# Nanobody design against a bacterial DUF1801 domain-containing protein

The target is a DUF1801 domain-containing protein from bacteria.

Target sequence: MSDIKEKFSSVDDYIRSFPEDVQEILEQLRQIIKATVPEAEEVISYNMPTYKLNGQLVYFAGWKKHIALYAAGSAAKLYADELVPYLQDKGTLQFPLNQPMPFDLIRRIVLYRAQENLDTQSSKTV

Starting nanobody, numbered sequentially along the chain: QVQLVESGGGLVQAGGTLKLSCAASGSLPNVIIMAWYRQAPGKQRELVASITDVGTPFYADSVKGRFTISKDNAENTLYLRMNSLKPEDTAVYYCKALEIVNGRRVSYWGQGTQVTVSS

Predicted complex (target, then binder):
């Protein structure tokens, strides 16, 4: 885990701070989110890549041995069996960098969270 | 042991097109990402494009809209179609495969193929 002395102004700069093979993985995670939810706003929040769609959608961080995905909400209930290897206390998902990266599962989580946020928006307008 | 062999490089005029190929000599059952890198003389190697095991592509800003990455899973071959080539695209292009094997990240690199774009 790097020292948090460095502040990032963009997701590009954030990703570039990692080793080359980790950059590849983070860039693909970024592209999955952007492809799944092209209308989501991409920003840096709390010094991490953050995505917003009618509120918080997902955000992620790279660590020495894993990537953390913060996709709070009811997604954990829907995919519980598939998520068990990755689920940590308080609903954080951790994907070890020394294991296969489940890109399709991540895509499905992001898609579910996007639909949940949009459904909440529809309820508010009724 | 898997070997990656690039081909399709060469000399081309600005605005031209090239298609690079990267053939794998064996199975890559644990690959999570395949990628093209390039390195110009005196510069650091840079990621050009990558594609996941489920087909999601990424492109560096400098090539987006001009280059297309694809792979043929049946033939274990990675491709890079390069359109609208510019002199700044001149570099040695490398194929890379990233696998996760027995709890370790393992990278395989090809030997590179030269692309030279003349003005």
């Amino acid at each position: 885990m790097s020292d948090i002395k460095e502040k990032f102004s963009s997701v590009d700069d954030y990703i570039r701070s990692f080793p080359e093979d980790v950059q590849e993985i983070l860039e693909q995670l970024r592209q999955i989110i952007k492809a799944t939810v092209p209308e989501a706003e991409e920003v840096i929040s709390y010094n991490m890549p953050t995505y917003k769609l009618n509120g918080q959608l997902v955000y992620f961080a790279g660590w020495k041995k894993h990537i953390a995905l913060y996709a709070a909400g009811s997604a954990a209930k829907l995919y519980a069996d598939e998520l068990v290897p990755y689920l940590q206390d308080k609903g954080t998902l951790q994907f070890p960098l020394n294991q296969p990266m489940p890109f399709d599962l991540i895509r499905r989580i992001v898609l579910y969270r996007a639909q949940e946020n949009l459904d909440t928006q529809s309820s508010k307008t009724v | 042991q898997v070997q990656l062999v690039e081909s399709g490089g060469g000399l081309v005029q600005a605005g031209g097109t090239l298609k690079l190929s990267c053939a794998a000599s064996g199975s890559l059952p644990n690959v999570i990402i395949m990628a093209w890198y390039r390195q110009a003389p005196g510069k650091q190697r840079e990621l050009v494009a990558s594609i996941t095991d489920v087909g999601t592509p990424f492109y560096a800003d400098s090539v987006k809209g001009r280059f297309t990455i694809s792979k043929d899973n049946a033939e274990n071959t990675l491709y890079l179609r390069m359109n609208s080539l510019k002199p700044e695209d001149t570099a040695v292009y490398y194929c890379k495969a990233l696998e996760i094997v027995n709890g370790r990240r393992v990278s395989y690199w090809g030997q590179g193929t030269q692309v030279t774009v003349s003005s």

All structures and binding outcomes here are computer predictions, and none has been measured.

## The helix face and the neighboring loop

The first variant combines A35T, F58L and K96R. In the starting nanobody, A35 of CDR1 grazes target E24, F58 of CDR2 lies against target E27 and Q31, and K96 of CDR3 forms a salt bridge with target E24. Predicted binding is essentially unchanged, so the starting design stays. T35 hydrogen-bonds to E24, L58 also reaches target Q28, and R96 pairs with both E20 and E24 of the target, but these extra contacts bring no net benefit.

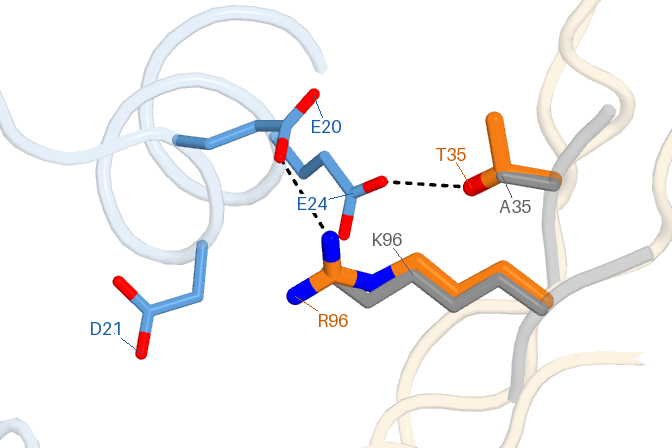
K96R and A35T near target E20, D21 and E24, with old side chains in gray, new ones in orange and target residues in blue. Throughout, dashed lines are the polar contacts of just the one model drawn; the text goes by what most predictions agree on, which may be fewer bonds.

I100V shortens a CDR3 side chain that rests on the target loop at N98, Q99 and P100. The mutation is predicted to diminish binding and is dropped. The model finds no reliable pose, which leaves the cause open; this early interface may have little packing to spare.

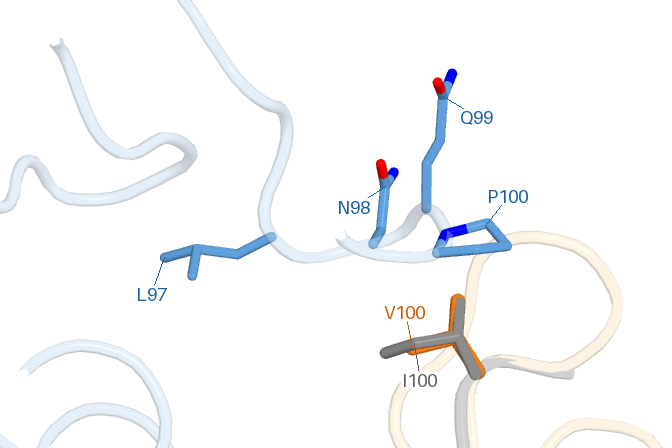
I100V beside target L97, N98, Q99 and P100.

I100Q changes the same loop contact and comes with R105K, at a CDR3 arginine that touches target L97 and forms a salt bridge with target D21. The pair is computed to be unfavorable and is not kept. The binder's placement becomes uncertain, and either the added polarity at 100 or the shorter cation at 105 could be responsible.

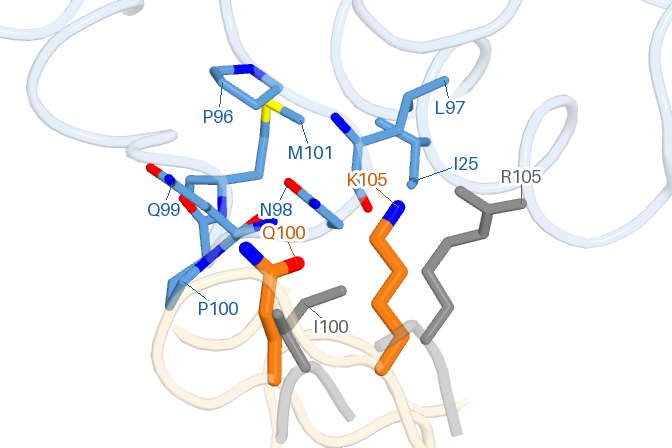
R105K and I100Q laid onto the earlier pose, near target I25 and the loop from P96 to M101.

Next come T52Q, F58L and L98K. In CDR2, T52 touches target Q28 and F103, and F58 covers target E27 and Q31; in CDR3, L98 lies on target D21 and I25. The modelled interaction gets weaker, and the starting design remains. No dependable complex emerges. F58L appeared in the neutral first variant, so suspicion falls more on the long glutamine or on a charge beside hydrophobic I25.

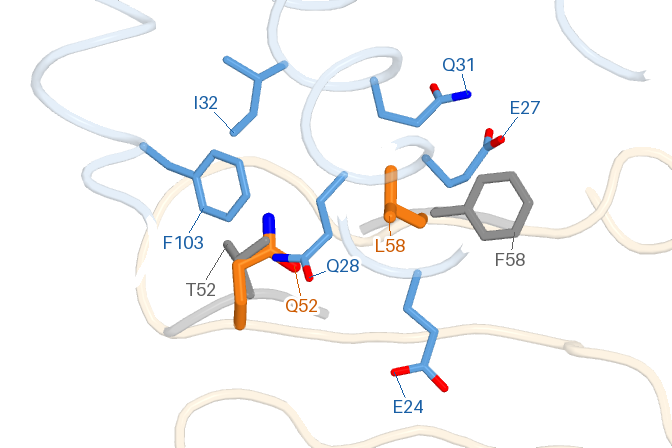
F58L and T52Q near target E27, Q28, Q31 and F103.

## The Q28 and F103 patch

T52A trims the threonine that sits against target Q28 and F103. It gives a large predicted gain and becomes the best design so far. A52 touches only Q28, and the backbone hydrogen bond from binder T56 to Q28 disappears. Lost contacts do not explain a gain, though threonine, which branches close to the backbone, may fit this spot poorly.

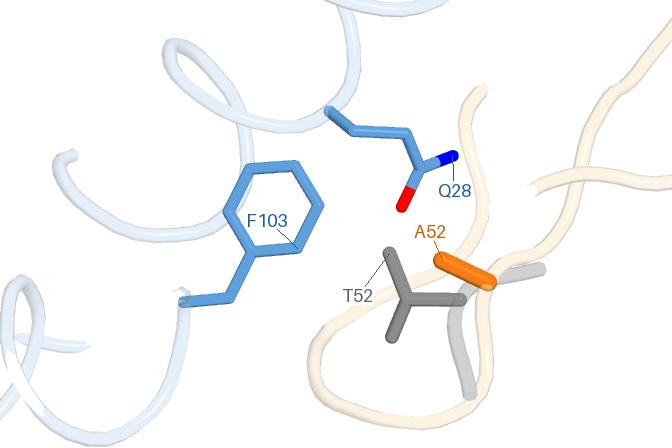
T52A next to target Q28 and F103.

On that background, I32L, D53N and I100V are made together. Binder I32, in CDR1, contacts target I25 and P100; D53, in CDR2, has no lasting contact; and I100 lies along target N98 to P100. The combination is expected to enhance affinity, and all three mutations are carried forward.

L32 now sits among target I25, M101 and F103, a hydrophobic cluster that plausibly suits leucine. N53 brushes F103, V100 keeps the loop contacts, and binder W109 comes to rest on target E20. No single mutation can take the credit. I100V was a predicted loss alone, so either its effect depends on context or the others outweigh it.

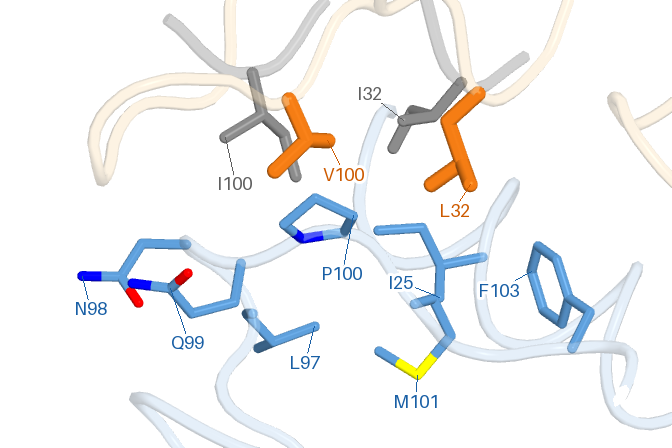
I100V and I32L against target I25, N98, Q99, P100, M101 and F103.

## CDR3 and its surroundings

R105S removes the binder arginine that pairs with target D21 and leans on target L97. The predicted loss is large, and the mutation is rejected. The model can no longer place the binder with confidence. Serine offers neither charge nor reach, so one or both probably matter here.

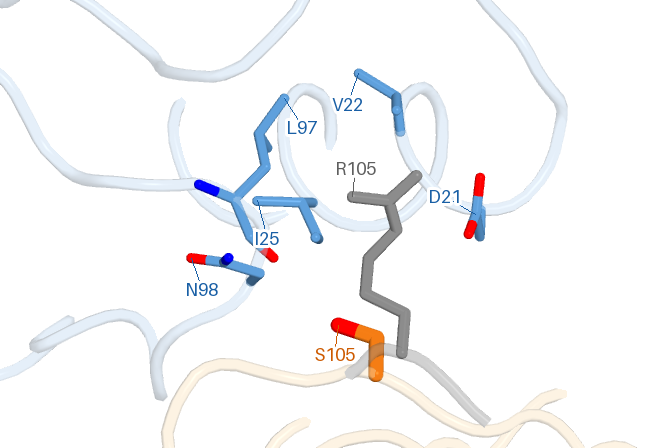
R105S laid onto the earlier pose, near target D21 and L97.

R105N replaces the same D21 partner, while F58I replaces the ring lying on target E27 and Q31. This variant is expected to reduce affinity sharply and is set aside. Again there is no settled pose. Losing the salt bridge could be enough, as with serine, so little can be said about I58.

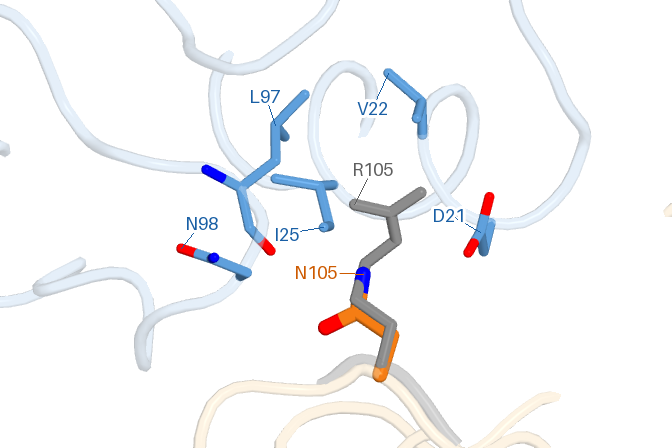
R105N laid onto the earlier pose, near target D21 and L97.

Another variant joins L32Y, G103F and R105K. Binder L32 occupies the target's I25, M101 and F103 cluster, the backbone of binder G103 hydrogen-bonds to target N98, and R105 spans target D21 and L97. The modelled interaction gets much weaker, and none of the three is kept.

Y32 adds contact with target P100 and a hydrogen bond to the M101 backbone, and the new phenylalanine lies on target N98 and Q99. K105 keeps the salt bridge but loses L97, and binder V100 loses N98. The two rings may crowd the loop, or lysine may be an incomplete substitute for arginine.

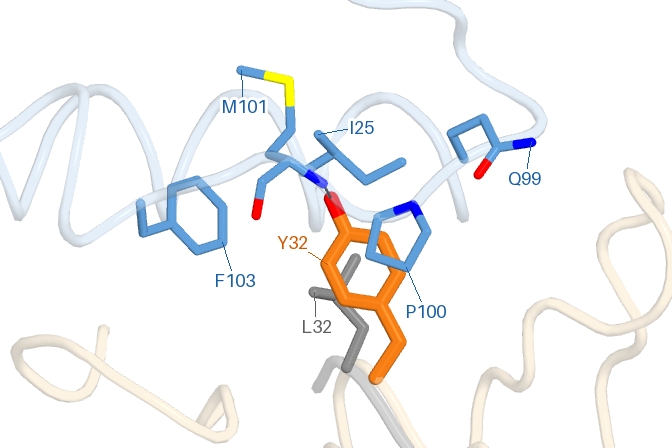
L32Y among target I25, P100, M101 and F103.

T56Y, L98E and V100Y alter three binder contacts: the T56 backbone, once again bonded to target Q28; L98, on target D21 and I25; and V100, on the target's N98 to P100 loop. The set is computed to be strongly unfavorable and is discarded. Without a trustworthy pose, tyrosine bulk and the new negative charge are both candidate causes.

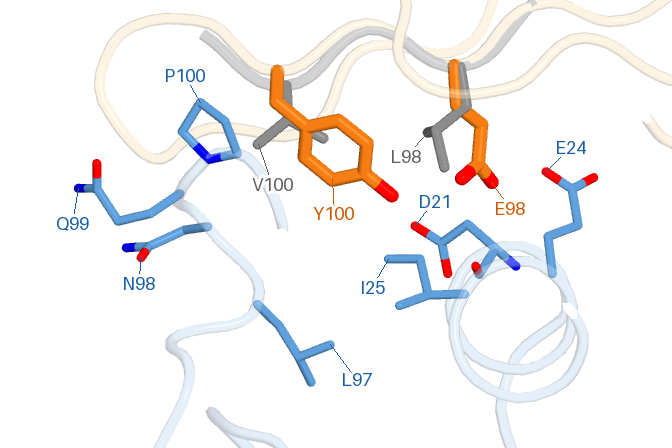
V100Y and L98E laid onto the earlier pose, near target D21, I25 and N98 to P100.

L98E is then tested alone, replacing the leucine over target D21 and I25. It is predicted to diminish binding greatly and is not adopted. The nanobody shifts to a different pose, where E98 only skims target Y79. In the original pose, glutamate would probably repel D21 and cover I25 poorly, which could also account for the preceding result.

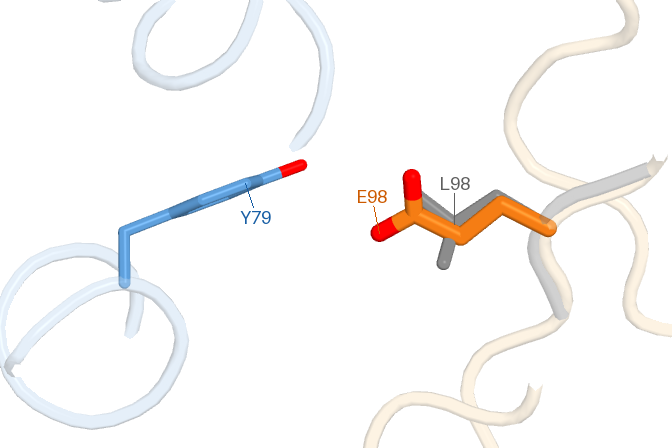
L98E near target Y79, with the old binder laid onto the new pose.

## CDR2 and the flanking contacts

A52N revisits binder position 52, where alanine by now touches both Q28 and F103 of the target. The mutation is predicted to boost binding and joins the best design so far. N52 keeps both contacts and adds a hydrogen bond to Q28. Its amide likely supplies a polar partner without threonine's branching near the backbone.

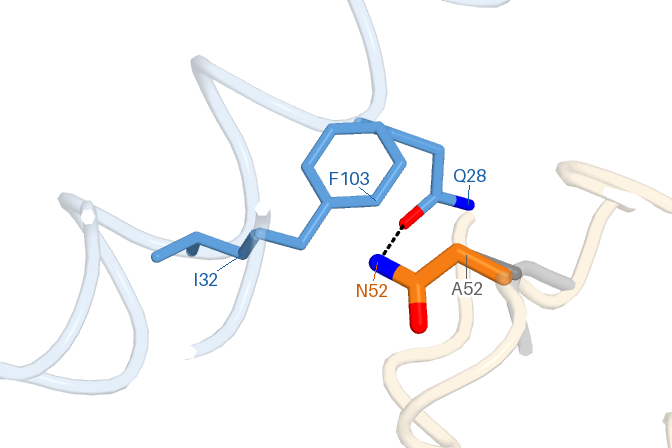
A52N beside target Q28 and F103.

V54I and S107N follow. V54, in CDR2, only just reaches target F103 and D104, and S107, in CDR3, has no stable partner. The modelled interaction gets stronger, and both mutations are retained. I54 packs against target F103, D104 and R107, while binder N107 hydrogen-bonds to target D21. Either addition could explain the gain, which comes even though binder K96 loses a salt bridge it had formed with target E20.

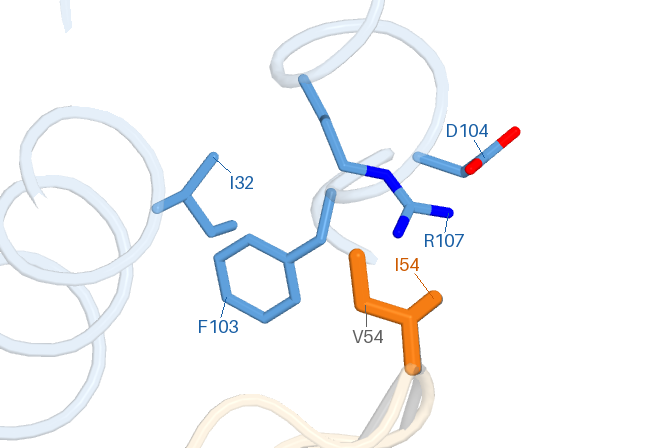
V54I against target F103, D104 and R107.

I54N, P57G and R104K are applied to that design. Binder I54 rests on target F103, D104 and R107, P57 lightly touches target Q28 and Q31, and R104 grazes target N98. The result is a large predicted loss, so the variant is dropped.

G57 and K104 keep their faint contacts, but binder N54 hardly meets F103 and D104, and binder T56 stops packing against target Q31 and I32. Less hydrophobic cover at 54 and a floppier CDR2 without proline are both plausible reasons.

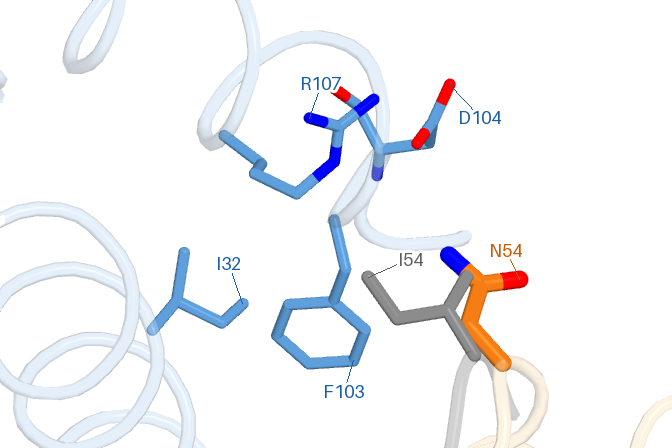
I54N near target F103, D104 and R107.

P57H, L98H and R105V replace the proline near target Q28 and Q31, the leucine on target D21 and I25, and the arginine paired with D21. Together they are expected to reduce affinity greatly, and the best design so far stands. The binder moves elsewhere on the target: H57 skims R108 and L111, H98 hydrogen-bonds to Q115 and touches L118, and V105 meets target N54 and L118. Replacing both L98 and R105 probably undermines the original pose.

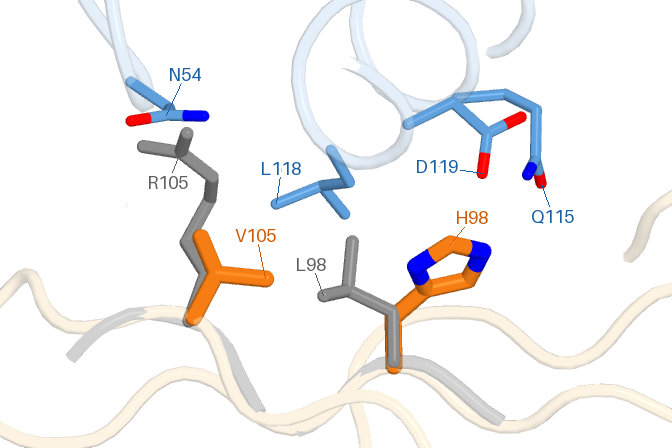
R105V and L98H near target N54, Q115 and L118, with the old binder laid onto the new pose.

L28I, N52S and G55D involve one interface residue, N52, which hydrogen-bonds to target Q28 and touches target F103. Binder L28 and G55 make no consistent contact. Predicted affinity holds about level, so the variant is not taken up. S52 reproduces the asparagine's contacts, I28 and D55 stay clear of the target, and binder I54 picks up target I32. Either small polar residue seems able to serve at 52.

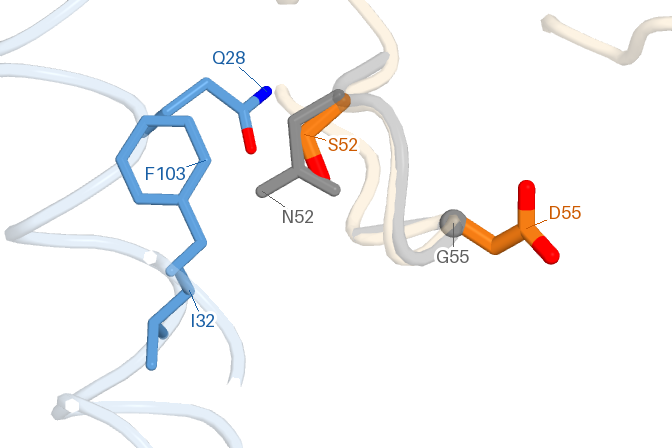
N52S and G55D near target Q28, I32 and F103.

L32M and S50K change the leucine in the target's I25, M101 and F103 cluster and the CDR2 serine that hydrogen-bonds to target Q28. The pair is computed to be highly unfavorable and is left out. No convincing pose is found. A long, charged lysine may not fit where serine did, though methionine could also contribute.

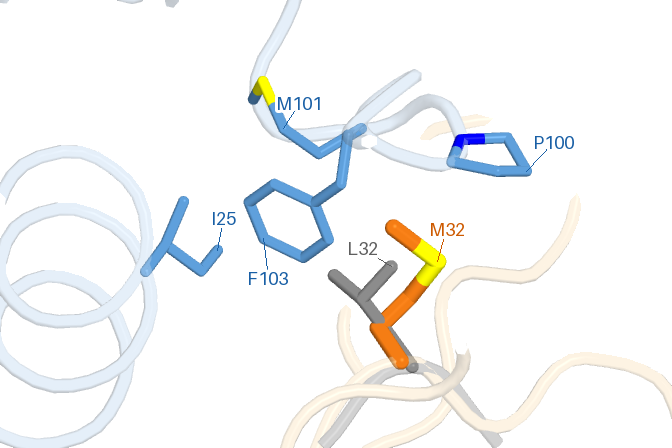
L32M laid onto the earlier pose, near target I25, P100, M101 and F103.

## What the target wants from a binder

The best design overall carries I32L, T52N, D53N, V54I, I100V and S107N. It is predicted to bind far more strongly than the starting nanobody, and its interface is modelled with confidence.

Final sequence: QVQLVESGGGLVQAGGTLKLSCAASGSLPNVLIMAWYRQAPGKQRELVASINNIGTPFYADSVKGRFTISKDNAENTLYLRMNSLKPEDTAVYYCKALEVVNGRRVNYWGQGTQVTVSS

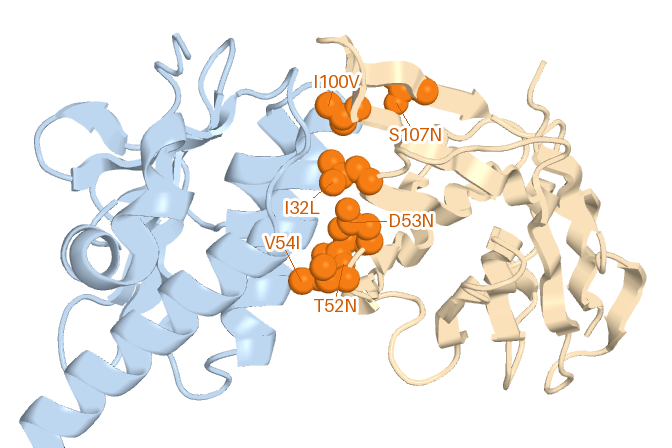
The final complex, with the target in pale blue, the binder in pale orange and side chains that differ from the start as orange spheres.

The predictions favor medium-sized aliphatic side chains over the target's hydrophobic surface. Binder L32, I33 and L98 cover target I25, binder L32, I33 and I54 meet target F103, and binder V100 lies on the loop around target P100.

The acidic stretch of the target helix favors cations and hydrogen-bond donors. Binder R45 pairs with E20, K96 and Y37 engage E24, and R105 and N107 engage D21. Around target Q28, the predictions favor compact side chains: serine at binder position 50, and asparagine or serine at 52, where even alanine outperforms threonine. Binder T56 adds a backbone hydrogen bond to Q28, and F58 covers target E27 and Q31.

The clearest things to avoid are an acid at binder position 98 and the loss of arginine at 105. Every variant altering either position has weaker predicted binding. Aromatic rings at 32, 100 or 103, asparagine at 54 and lysine at 50 are also suspect, although each was tried only alongside other mutations.